# Mutating a nanobody against a Niabella porin family protein

The target, a porin family protein from Niabella: MYIKKLTLAIAAVMSTVMMNAQSGLGIQAGVNFANVAGKDVSGAKLKTGFQVGVNYDLKMSEEFSLQPGLNYLQNGLKATGTFGDNTSSELKLNLPFLQLPILFKYHPEVSDGNKVILAAGPYASYGIGKIKASSGNMSETEDWGNINDGGFKRFDAGVKLIIGYELRNGLSLNLNGDLGLTRAVEDVKAHYSAFGITLGYRFK

The starting nanobody, numbered sequentially: EVQLVESGGGQVETGGSLRLSCQASGSTSSISIWAWFRQRPGKEREFVATIWKILSFKTYGSSVKGRFTISRDNAKSTVYLQMNSLKPEDTAVYYCYAGYDDGGSWGQGTQVTVSS

Predicted structure:
Amino acid sequence: MYIKKLTLAIAAVMSTVMMNAQSGLGIQAGVNFANVAGKDVSGAKLKTGFQVGVNYDLKMSEEFSLQPGLNYLQNGLKATGTFGDNTSSELKLNLPFLQLPILFKYHPEVSDGNKVILAAGPYASYGIGKIKASSGNMSETEDWGNINDGGFKRFDAGVKLIIGYELRNGLSLNLNGDLGLTRAVEDVKAHYSAFGITLGYRFK
Amino acid sequence: EVQLVESGGGQVETGGSLRLSCQASGSTSSISIWAWFRQRPGKEREFVATIWKILSFKTYGSSVKGRFTISRDNAKSTVYLQMNSLKPEDTAVYYCYAGYDDGGSWGQGTQVTVSS
């Protein structure tokens, strides 16, 4: 039942994209700098990861578009300390998410077809795969919500902001800021947060 | 400077339980990592469990995962190791460790003996 509905939805999306391909489709890839921020998580440091995604500009006017997208991004955090024989250690947590942003995009032309990009809107994210924890030469994976004392929540919802510059040929450089508005860990006042730098391309 | 004092060691039969305690004193706010290590007879010191200050994130050595639990009491500056389903192979001197940015401190160790 749900598989048939998903298949029909995918087929409908694919048909629409093929009929309007390259008129609004965009892709992006870049780095992601993630943290878990809040009162109860002092000492957390930024963890570097990557992000990649697709989006589609639904034109509303010459300067405004609605931009749904689908991104893979790595949330997480880093902590440091000394372990055993006075060797420096890092704890890195990698939390892979699939993100669905819906952004209101303002893209005025500023010179010879080049555009400034300002976009903002809500996102919803869902943790996929397993959480990877690594320290030194050791690594292990954990299920969502299964890390001691109330694990990381699989669901995240928040706001996304983008500032960027798009060249006439469709190539762009973008900065994003993501702020989770839901709790990242059960019973802890903490939120997923990230910022990133992406290189984007808009077809046609 | 941090001083660590372990307690709770002793002798127990196979299948039994013990709870080790490690109380820290001194500059305890600088600690980012707490850990337990052990040294079995004739073996090198080996990792048992860690609890990080951040989110109380915990990791365990493969031989003790599922049987041992590390925990912390921030108010008492104390870290615990609950050891369940003990085996003769768990016989060792257990050491508490506290790590900070530019070094770490070790306790003097406490003997755990598991009889068959």
């Amino acid at each position: 039942m749900y598989i048939k509905k998903l298949t029909l939805a995918i087929a409908a999306v694919m048909s629409t994209v093929m009929m309007n391909a390259q008129s609004g489709l965009g892709i992006q890839a870049g780095v992601n700098f993630a943290n878990v921020a809040g009162k109860d998580v002092s000492g957390a440091k930024l963890k570097t990861g990557f992000q990649v995604g697709v989006n589609y500009d639904l034109k509303m006017s010459e300067e405004f578009s609605l931009q749904p997208g689908l991104n893979y991004l790595q949330n997480g955090l880093k902590a440091t300390g000394t372990f055993g024989d006075n060797t420096s250690s890092e704890l890195k947590l990698n939390l892979p998410f699939l993100q669905l942003p819906i952004l209101f995009k303002y893209h005025p032309e500023v010179s010879d077809g080049n555009k400034v990009i300002l976009a903002a809107g809500p996102y919803a994210s869902y943790g996929i795969g397993k959480i990877k924890a690594s320290s030194g030469n050791m690594s292990e994976t954990e299920d969502w919500g299964n890390i001691n004392d109330g694990g990381f929540k699989r669901f995240d919802a928040g706001v996304k902001l983008i500032i960027g510059y798009e060249l006439r040929n469709g190539l762009s450089l973008n900065l994003n800021g993501d702020l989770g508005l839901t709790r990242a860990v059960e019973d802890v006042k903490a939120h997923y947060s990230a910022f990133g730098i992406t290189l984007g391309y808009r077809f046609k | 400077e941090v001083q660590l004092v372990e307690s709770g060691g002793g002798q127990v039969e196979t299948g039994g339980s013990l709870r080790l305690s490690c109380q820290a004193s001194g500059s305890t706010s600088s600690i980012s990592i707490w850990a337990w290590f052990r040294q079995r007879p004739g073996k090198e010191r080996e990792f048992v469990a860690t609890i990080w200050k951040i989110l109380s994130f915990k990791t365990y050595g493969s031989s003790v995962k599922g049987r041992f639990t590390i925990s912390r009491d921030n108010a008492k500056s104390t870290v615990y190791l609950q050891m369940n389903s003990l085996k003769p192979e768990d016989t060792a001197v257990y050491y508490c460790y506290a790590g900070y940015d530019d070094g770490g401190s070790w306790g003097q160790g406490t003997q755990v003996t598991v009889s068959s």

All structures and binding changes here were computed by modelling each variant's interface, and none was measured.

## The CDR2 face

The first variant was Ile54→Phe/Leu55→Ile/Phe57→Trp. Ile54 had touched target Val41, Ala44, Leu77 and Ala79; Leu55, target Val41 and Phe152; and Phe57, target Leu91, Leu93 and Ala133. Predicted affinity improved, making this the baseline. In a shifted pose, Phe54 picked up target Phe152, Ile55 moved to target Leu93, Ala133 and Glu142, and Trp57 spread across target Leu91, Ala133–Ser135 and Met138–Glu140. Larger rings probably covered these strands better, though the three mutations share the credit.

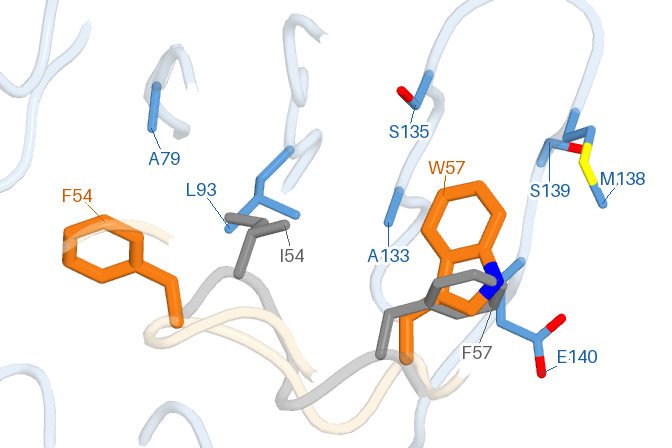
Phe57→Trp and Ile54→Phe near target Ala79, Leu93 and Met138, with the old binder overlaid on the new pose (old side chains gray, new orange, target blue). Only one of the repeated predictions is pictured each time, with dashes for its possible hydrogen bonds; a bond that most other predictions lack is treated as absent in the text.

## Around the target's Asp40 loop and Phe83

Next came Ser30→Glu/Lys53→Arg. Ser30 had grazed target Ser42, and Lys53 had hydrogen-bonded to the backbone of target Asp40. Modelled recognition was better, and both mutations were kept. Arg53 preserved that bond, Glu30 remained peripheral, and binder Ala75 met target Asp187. These contacts don't clearly explain the gain.

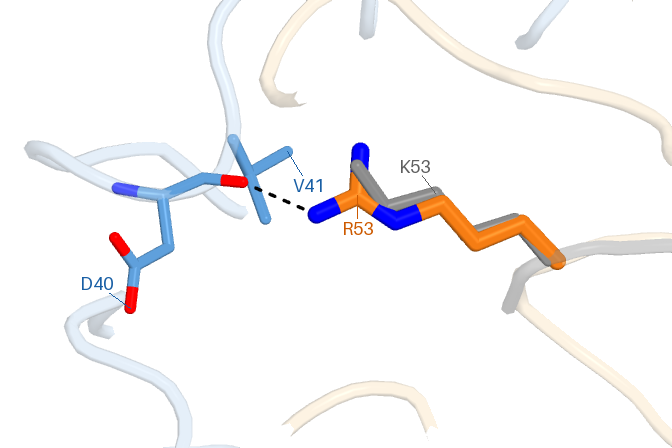
Lys53→Arg beside target Asp40 and Val41.

Ser29→Leu/Ile33→Leu/Gly99→His replaced a serine that hydrogen-bonded to target Ser42, an isoleucine resting on target Gly81 and Phe83, and a glycine skimming target Thr82. The combination was predicted to reduce affinity sharply. No reliable pose emerged. Losing the serine hydroxyl or crowding the glycine's position could each have hurt.

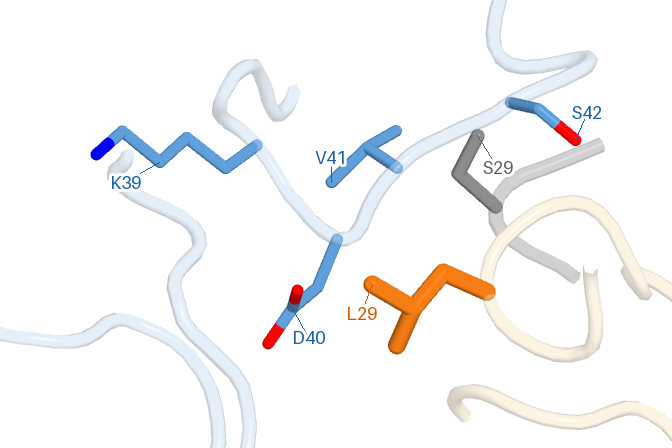
Ser29→Leu with target Lys39 through Ser42.

## The CDR2 aromatics

In Trp52→Leu/Phe54→Arg, the tryptophan had covered target Gly81, Ser89 and Leu91, and the phenylalanine target Val41, Leu77, Ala79 and Phe152. Against the baseline, the computed outcome was a heavy loss. The complex could not be placed confidently, plausibly because one ring was lost and the other gave way to a charge among hydrophobic residues.

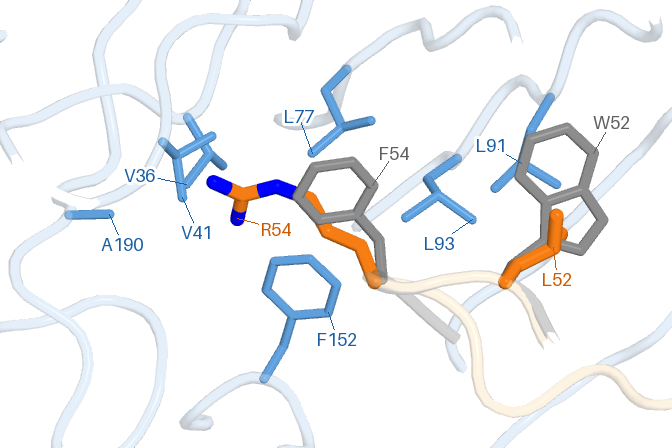
Phe54→Arg and Trp52→Leu overlaid on the earlier pose, near target Val41, Leu77, Leu91 and Phe152.

Trp52→Asn/Gly99→Ser changed the same tryptophan, along with the glycine next to target Thr82. Predicted affinity fell far below the baseline. Asn52 hardly reached target Leu91, while Ser99 bonded to the backbone of target Thr82. The extra bond probably could not repay the loss of a broad packing surface.

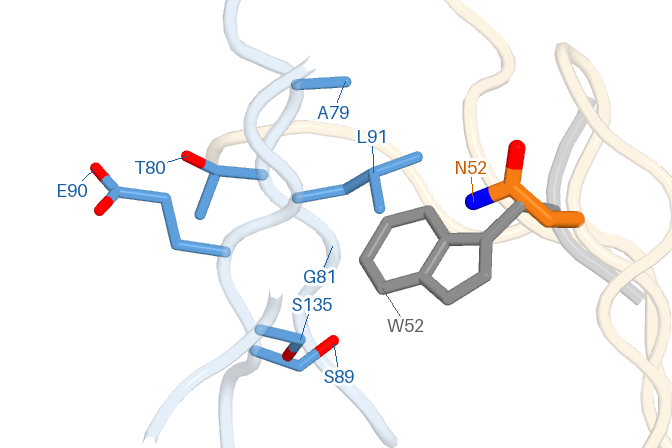
Trp52→Asn amid target Gly81, Ser89 and Leu91.

## Polar edges and the hydrophobic strands

Glu30→Arg reversed the charge of a residue that only brushed target Ser42 and Gly43. Modelled recognition was intact, and the baseline stood. Arg30 also just grazed target Ser42, suggesting that charge matters little there.

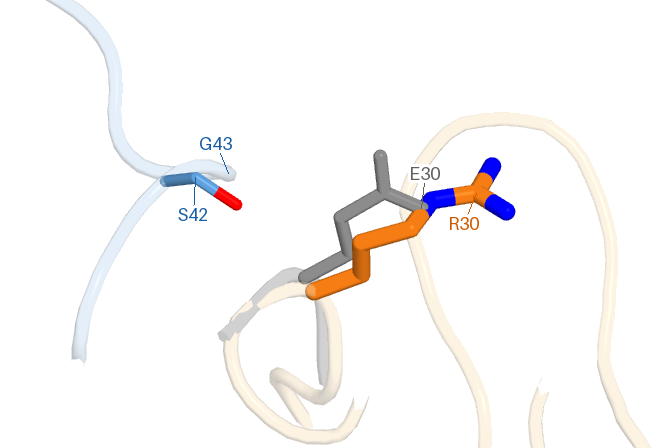
Glu30→Arg beside target Ser42 and Gly43.

Ile55→Arg altered a side chain lying against target Leu91, Leu93, Ala133 and Glu142. It was predicted to be strongly affinity-reducing, and gave no dependable pose. Despite the neighboring glutamate, this patch is mostly nonpolar and likely could not accommodate a long, charged side chain.

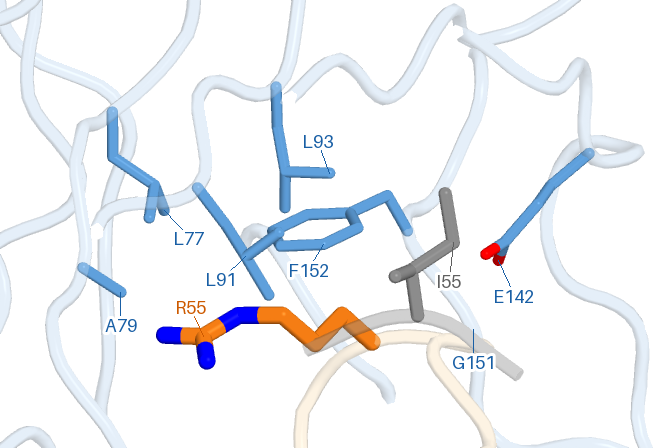
Ile55→Arg near target Leu91, Leu93 and Glu142.

Asp101→Ser removed a carboxylate that formed a salt bridge with target Lys45; the residue's backbone also bonded to target Thr82. The computed result was a wash, so Asp101 stayed. Ser101 made a backbone-to-backbone bond with target Thr80 instead, which suggests the salt bridge was replaceable.

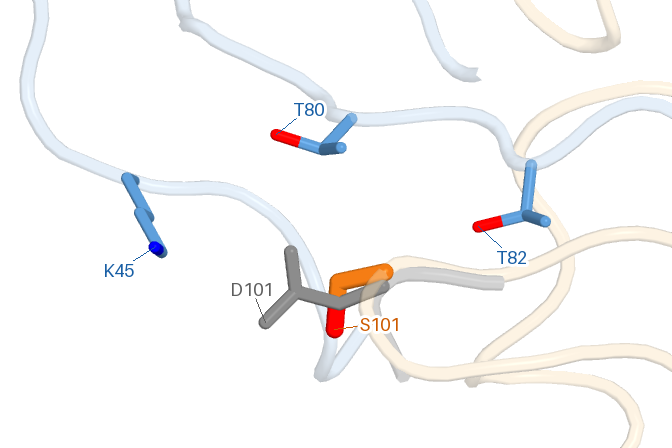
Asp101→Ser with target Lys45, Thr80 and Thr82.

Ser32→Thr/Arg53→Glu/Ser56→Arg changed three hydrogen-bonding residues, whose target partners were Thr80, Asp40 and Glu142, respectively. Predicted affinity dropped below the baseline. Thr32 kept its bond, but Glu53 had no stable contact and Arg56 merely brushed target Asp149 and Gly150. Repulsion between Glu53 and target Asp40 may have contributed.

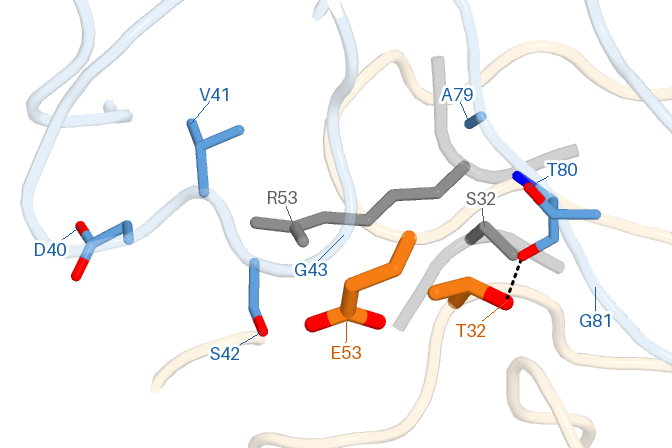
Ser32→Thr and Arg53→Glu near target Asp40 and Thr80.

## The target's Gly81–Gly84 stretch and its neighbors

Ile33→Tyr/Tyr97→Trp enlarged the isoleucine on target Gly81 and Phe83, and a tyrosine that lay along target Thr82–Gly84, bonding to the backbone at both ends. Modelled recognition was poorer. Tyr33 added backbone bonds and Trp97 retained the one to target Thr82, but binder Trp52 lost target Gly81 and binder Ile55 lost target Ala133. The added bulk may have displaced CDR2.

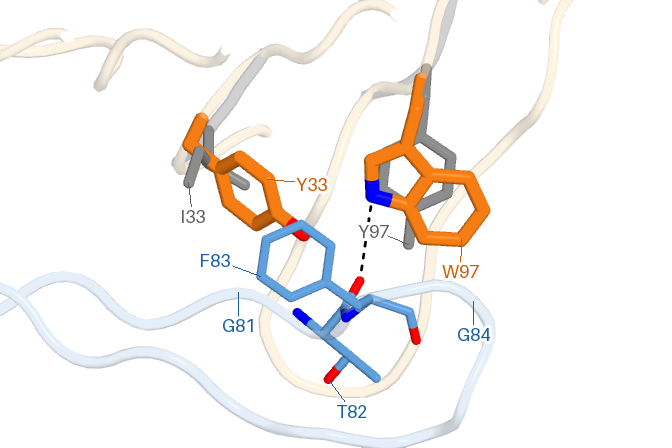
Tyr97→Trp and Ile33→Tyr along target Gly81 through Gly84.

Ile33→Val trimmed one carbon from the side chain touching target Gly81 and Phe83. It was predicted to enhance affinity and became the baseline. Val33 kept both contacts, while binder Trp52 gained target Phe83 and binder Phe37 gained target Gly84. The smaller residue apparently let its neighbors close in.

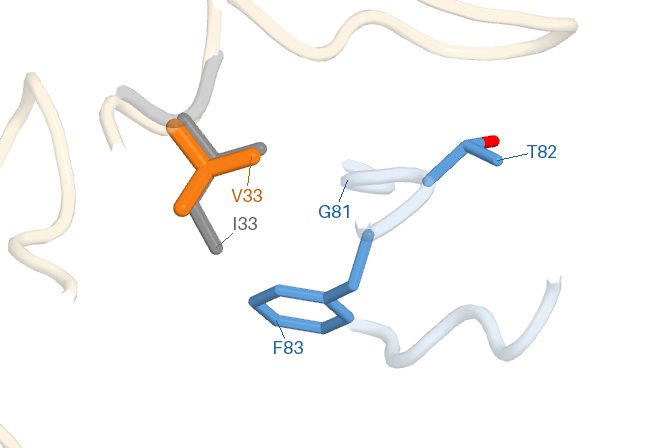
Ile33→Val against target Gly81, Thr82 and Phe83.

Phe54→Ala/Tyr97→His replaced the ring in the target's Val41/Leu77/Ala79/Phe152 cluster and the tyrosine along target Thr82–Gly84. The computed outcome was a large loss. The pose shifted: Ala54 only grazed target Ser42, His97 held just target Phe83, and binder Ser29 lost contacts with target Asp40–Ser42. Two separate anchors were probably weakened at once.

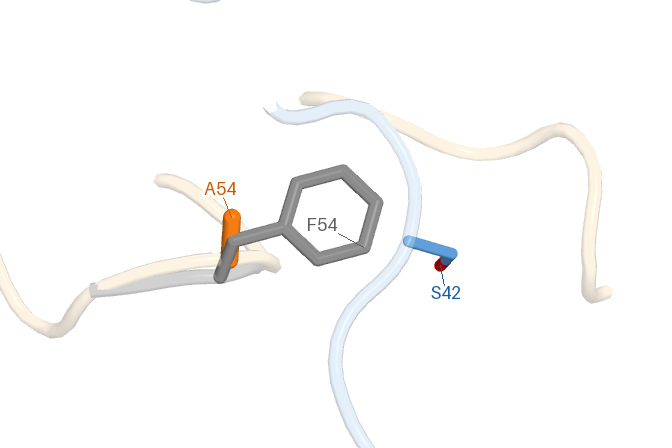
Phe54→Ala near target Ser42, with the old binder overlaid on the new pose.

Val33→Arg/Trp52→Tyr/Trp57→Phe changed two residues sharing target Gly81 and Phe83, plus the tryptophan stretching toward target Met138. Predicted affinity diminished steeply, leaving no trustworthy pose. A charge in a snug site and two smaller rings were all possible causes.

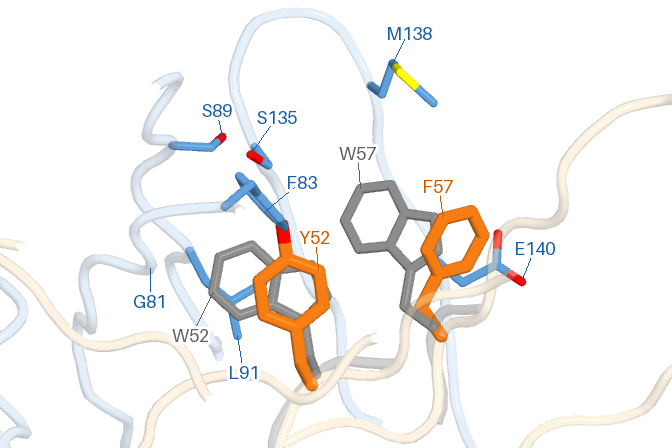
Trp57→Phe and Trp52→Tyr overlaid on the earlier pose, near target Phe83, Leu91 and Met138.

Val33→Ile/Tyr97→Phe restored isoleucine where valine touched target Gly81 and Phe83, and removed the hydroxyl from the tyrosine bonded to target Thr82. Modelled recognition was much poorer. Phe97 still packed but made no hydrogen bond, and both position 33 and binder Trp52 lost target Phe83. Since Ile33 alone had been only moderately behind valine, the missing hydroxyl likely deepened the loss.

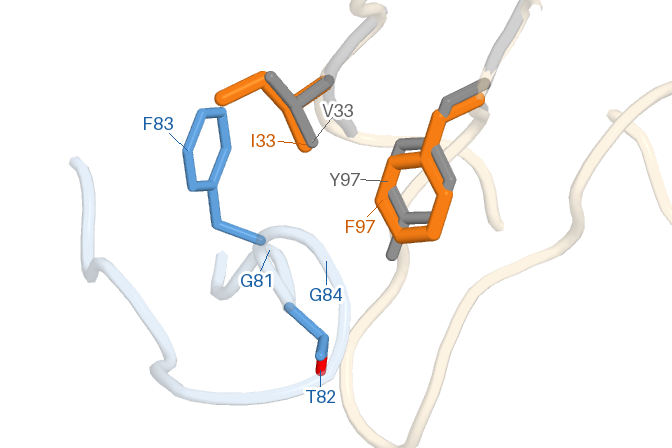
Tyr97→Phe and Val33→Ile along target Gly81 through Gly84.

Val33→Tyr, on its own, put a ring where valine met target Gly81 and Phe83. It was predicted to reduce affinity. Tyr33 bonded to the backbone of target Phe83, but binder Trp52 lost target Gly81 and Phe83, and binder Ile55 again lost target Ala133. Valine's edge over both isoleucine and tyrosine suggests that space is tight here.

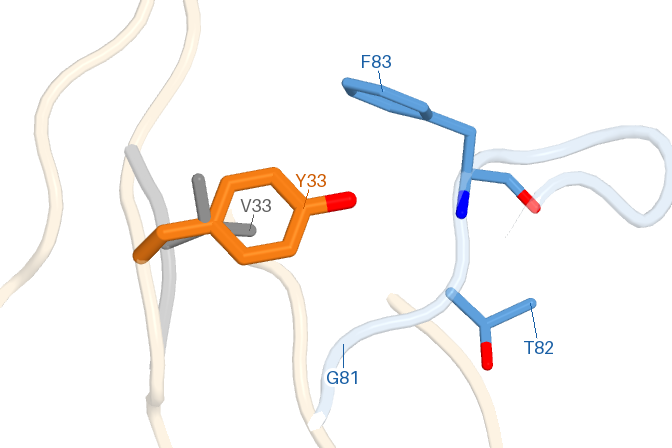
Val33→Tyr against target Gly81, Thr82 and Phe83.

## Polar contacts near target Thr80 and Glu142

Ser32→Asn/Asp101→Glu lengthened the serine bonded to the backbone of target Thr80 and the aspartate paired with target Lys45. The computed outcome was a gain, and this became the baseline. Asn32 bonded to the backbones of both target Gly43 and Thr80, while Glu101 kept the salt bridge and also leaned on target Thr80. Extra reach probably helped, though neither mutation was tested alone.

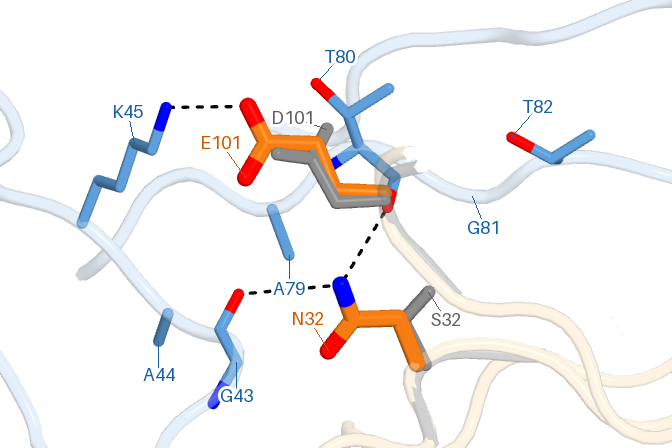
Ser32→Asn and Asp101→Glu among target Gly43, Lys45, Thr80 and Thr82.

Ser56→Asn changed a residue whose backbone bonded to target Glu142. Predicted affinity was retained, and Ser56 stayed. Asn56 made the same bond, as expected for a contact that does not use the side chain.

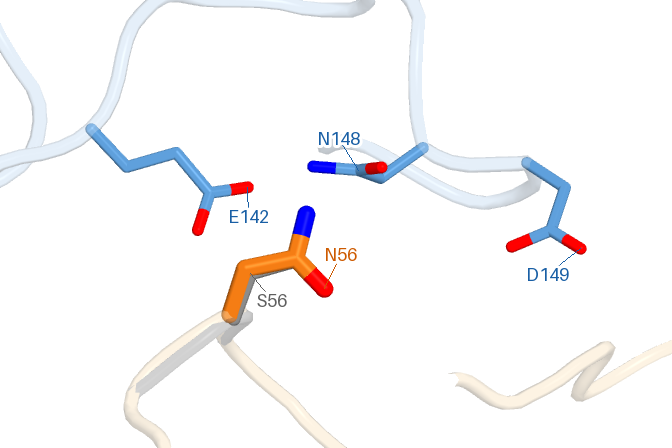
Ser56→Asn near target Glu142, Asn148 and Asp149.

## What this target wants

The best design carried Ser30→Glu/Ser32→Asn/Ile33→Val/Lys53→Arg/Ile54→Phe/Leu55→Ile/Phe57→Trp/Asp101→Glu. It had a confidently modelled interface and was predicted to bind far better than the start.

Its sequence: EVQLVESGGGQVETGGSLRLSCQASGSTSEINVWAWFRQRPGKEREFVATIWRFISWKTYGSSVKGRFTISRDNAKSTVYLQMNSLKPEDTAVYYCYAGYEDGGSWGQGTQVTVSS

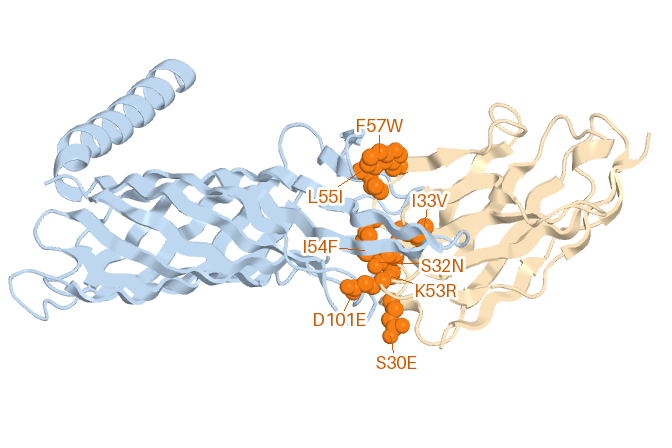
The final complex, with the target pale blue, the binder pale orange and the mutated side chains as orange spheres.

The predictions favor a hydrophobic CDR2 on the target's strands: large aromatics at binder positions 52, 54 and 57, and an aliphatic residue at 55. Against target Gly81–Gly84, they favor a small valine at 33 and a tyrosine at 97 that both packs and hydrogen-bonds to the backbone.

Around that core, the best model used binder Ser29 and Arg53 on the target's Asp40 loop, Asn32 to bridge two backbone segments, and Glu101 beside target Lys45. Binder positions 30, 56 and 101 each tolerated a single polar swap.

The predictions argue against charges at the binder's hydrophobic positions, shrinking its aromatic anchors, dropping the Tyr97 hydroxyl, and adding bulk at 33, even when that bulk brings a new hydrogen bond.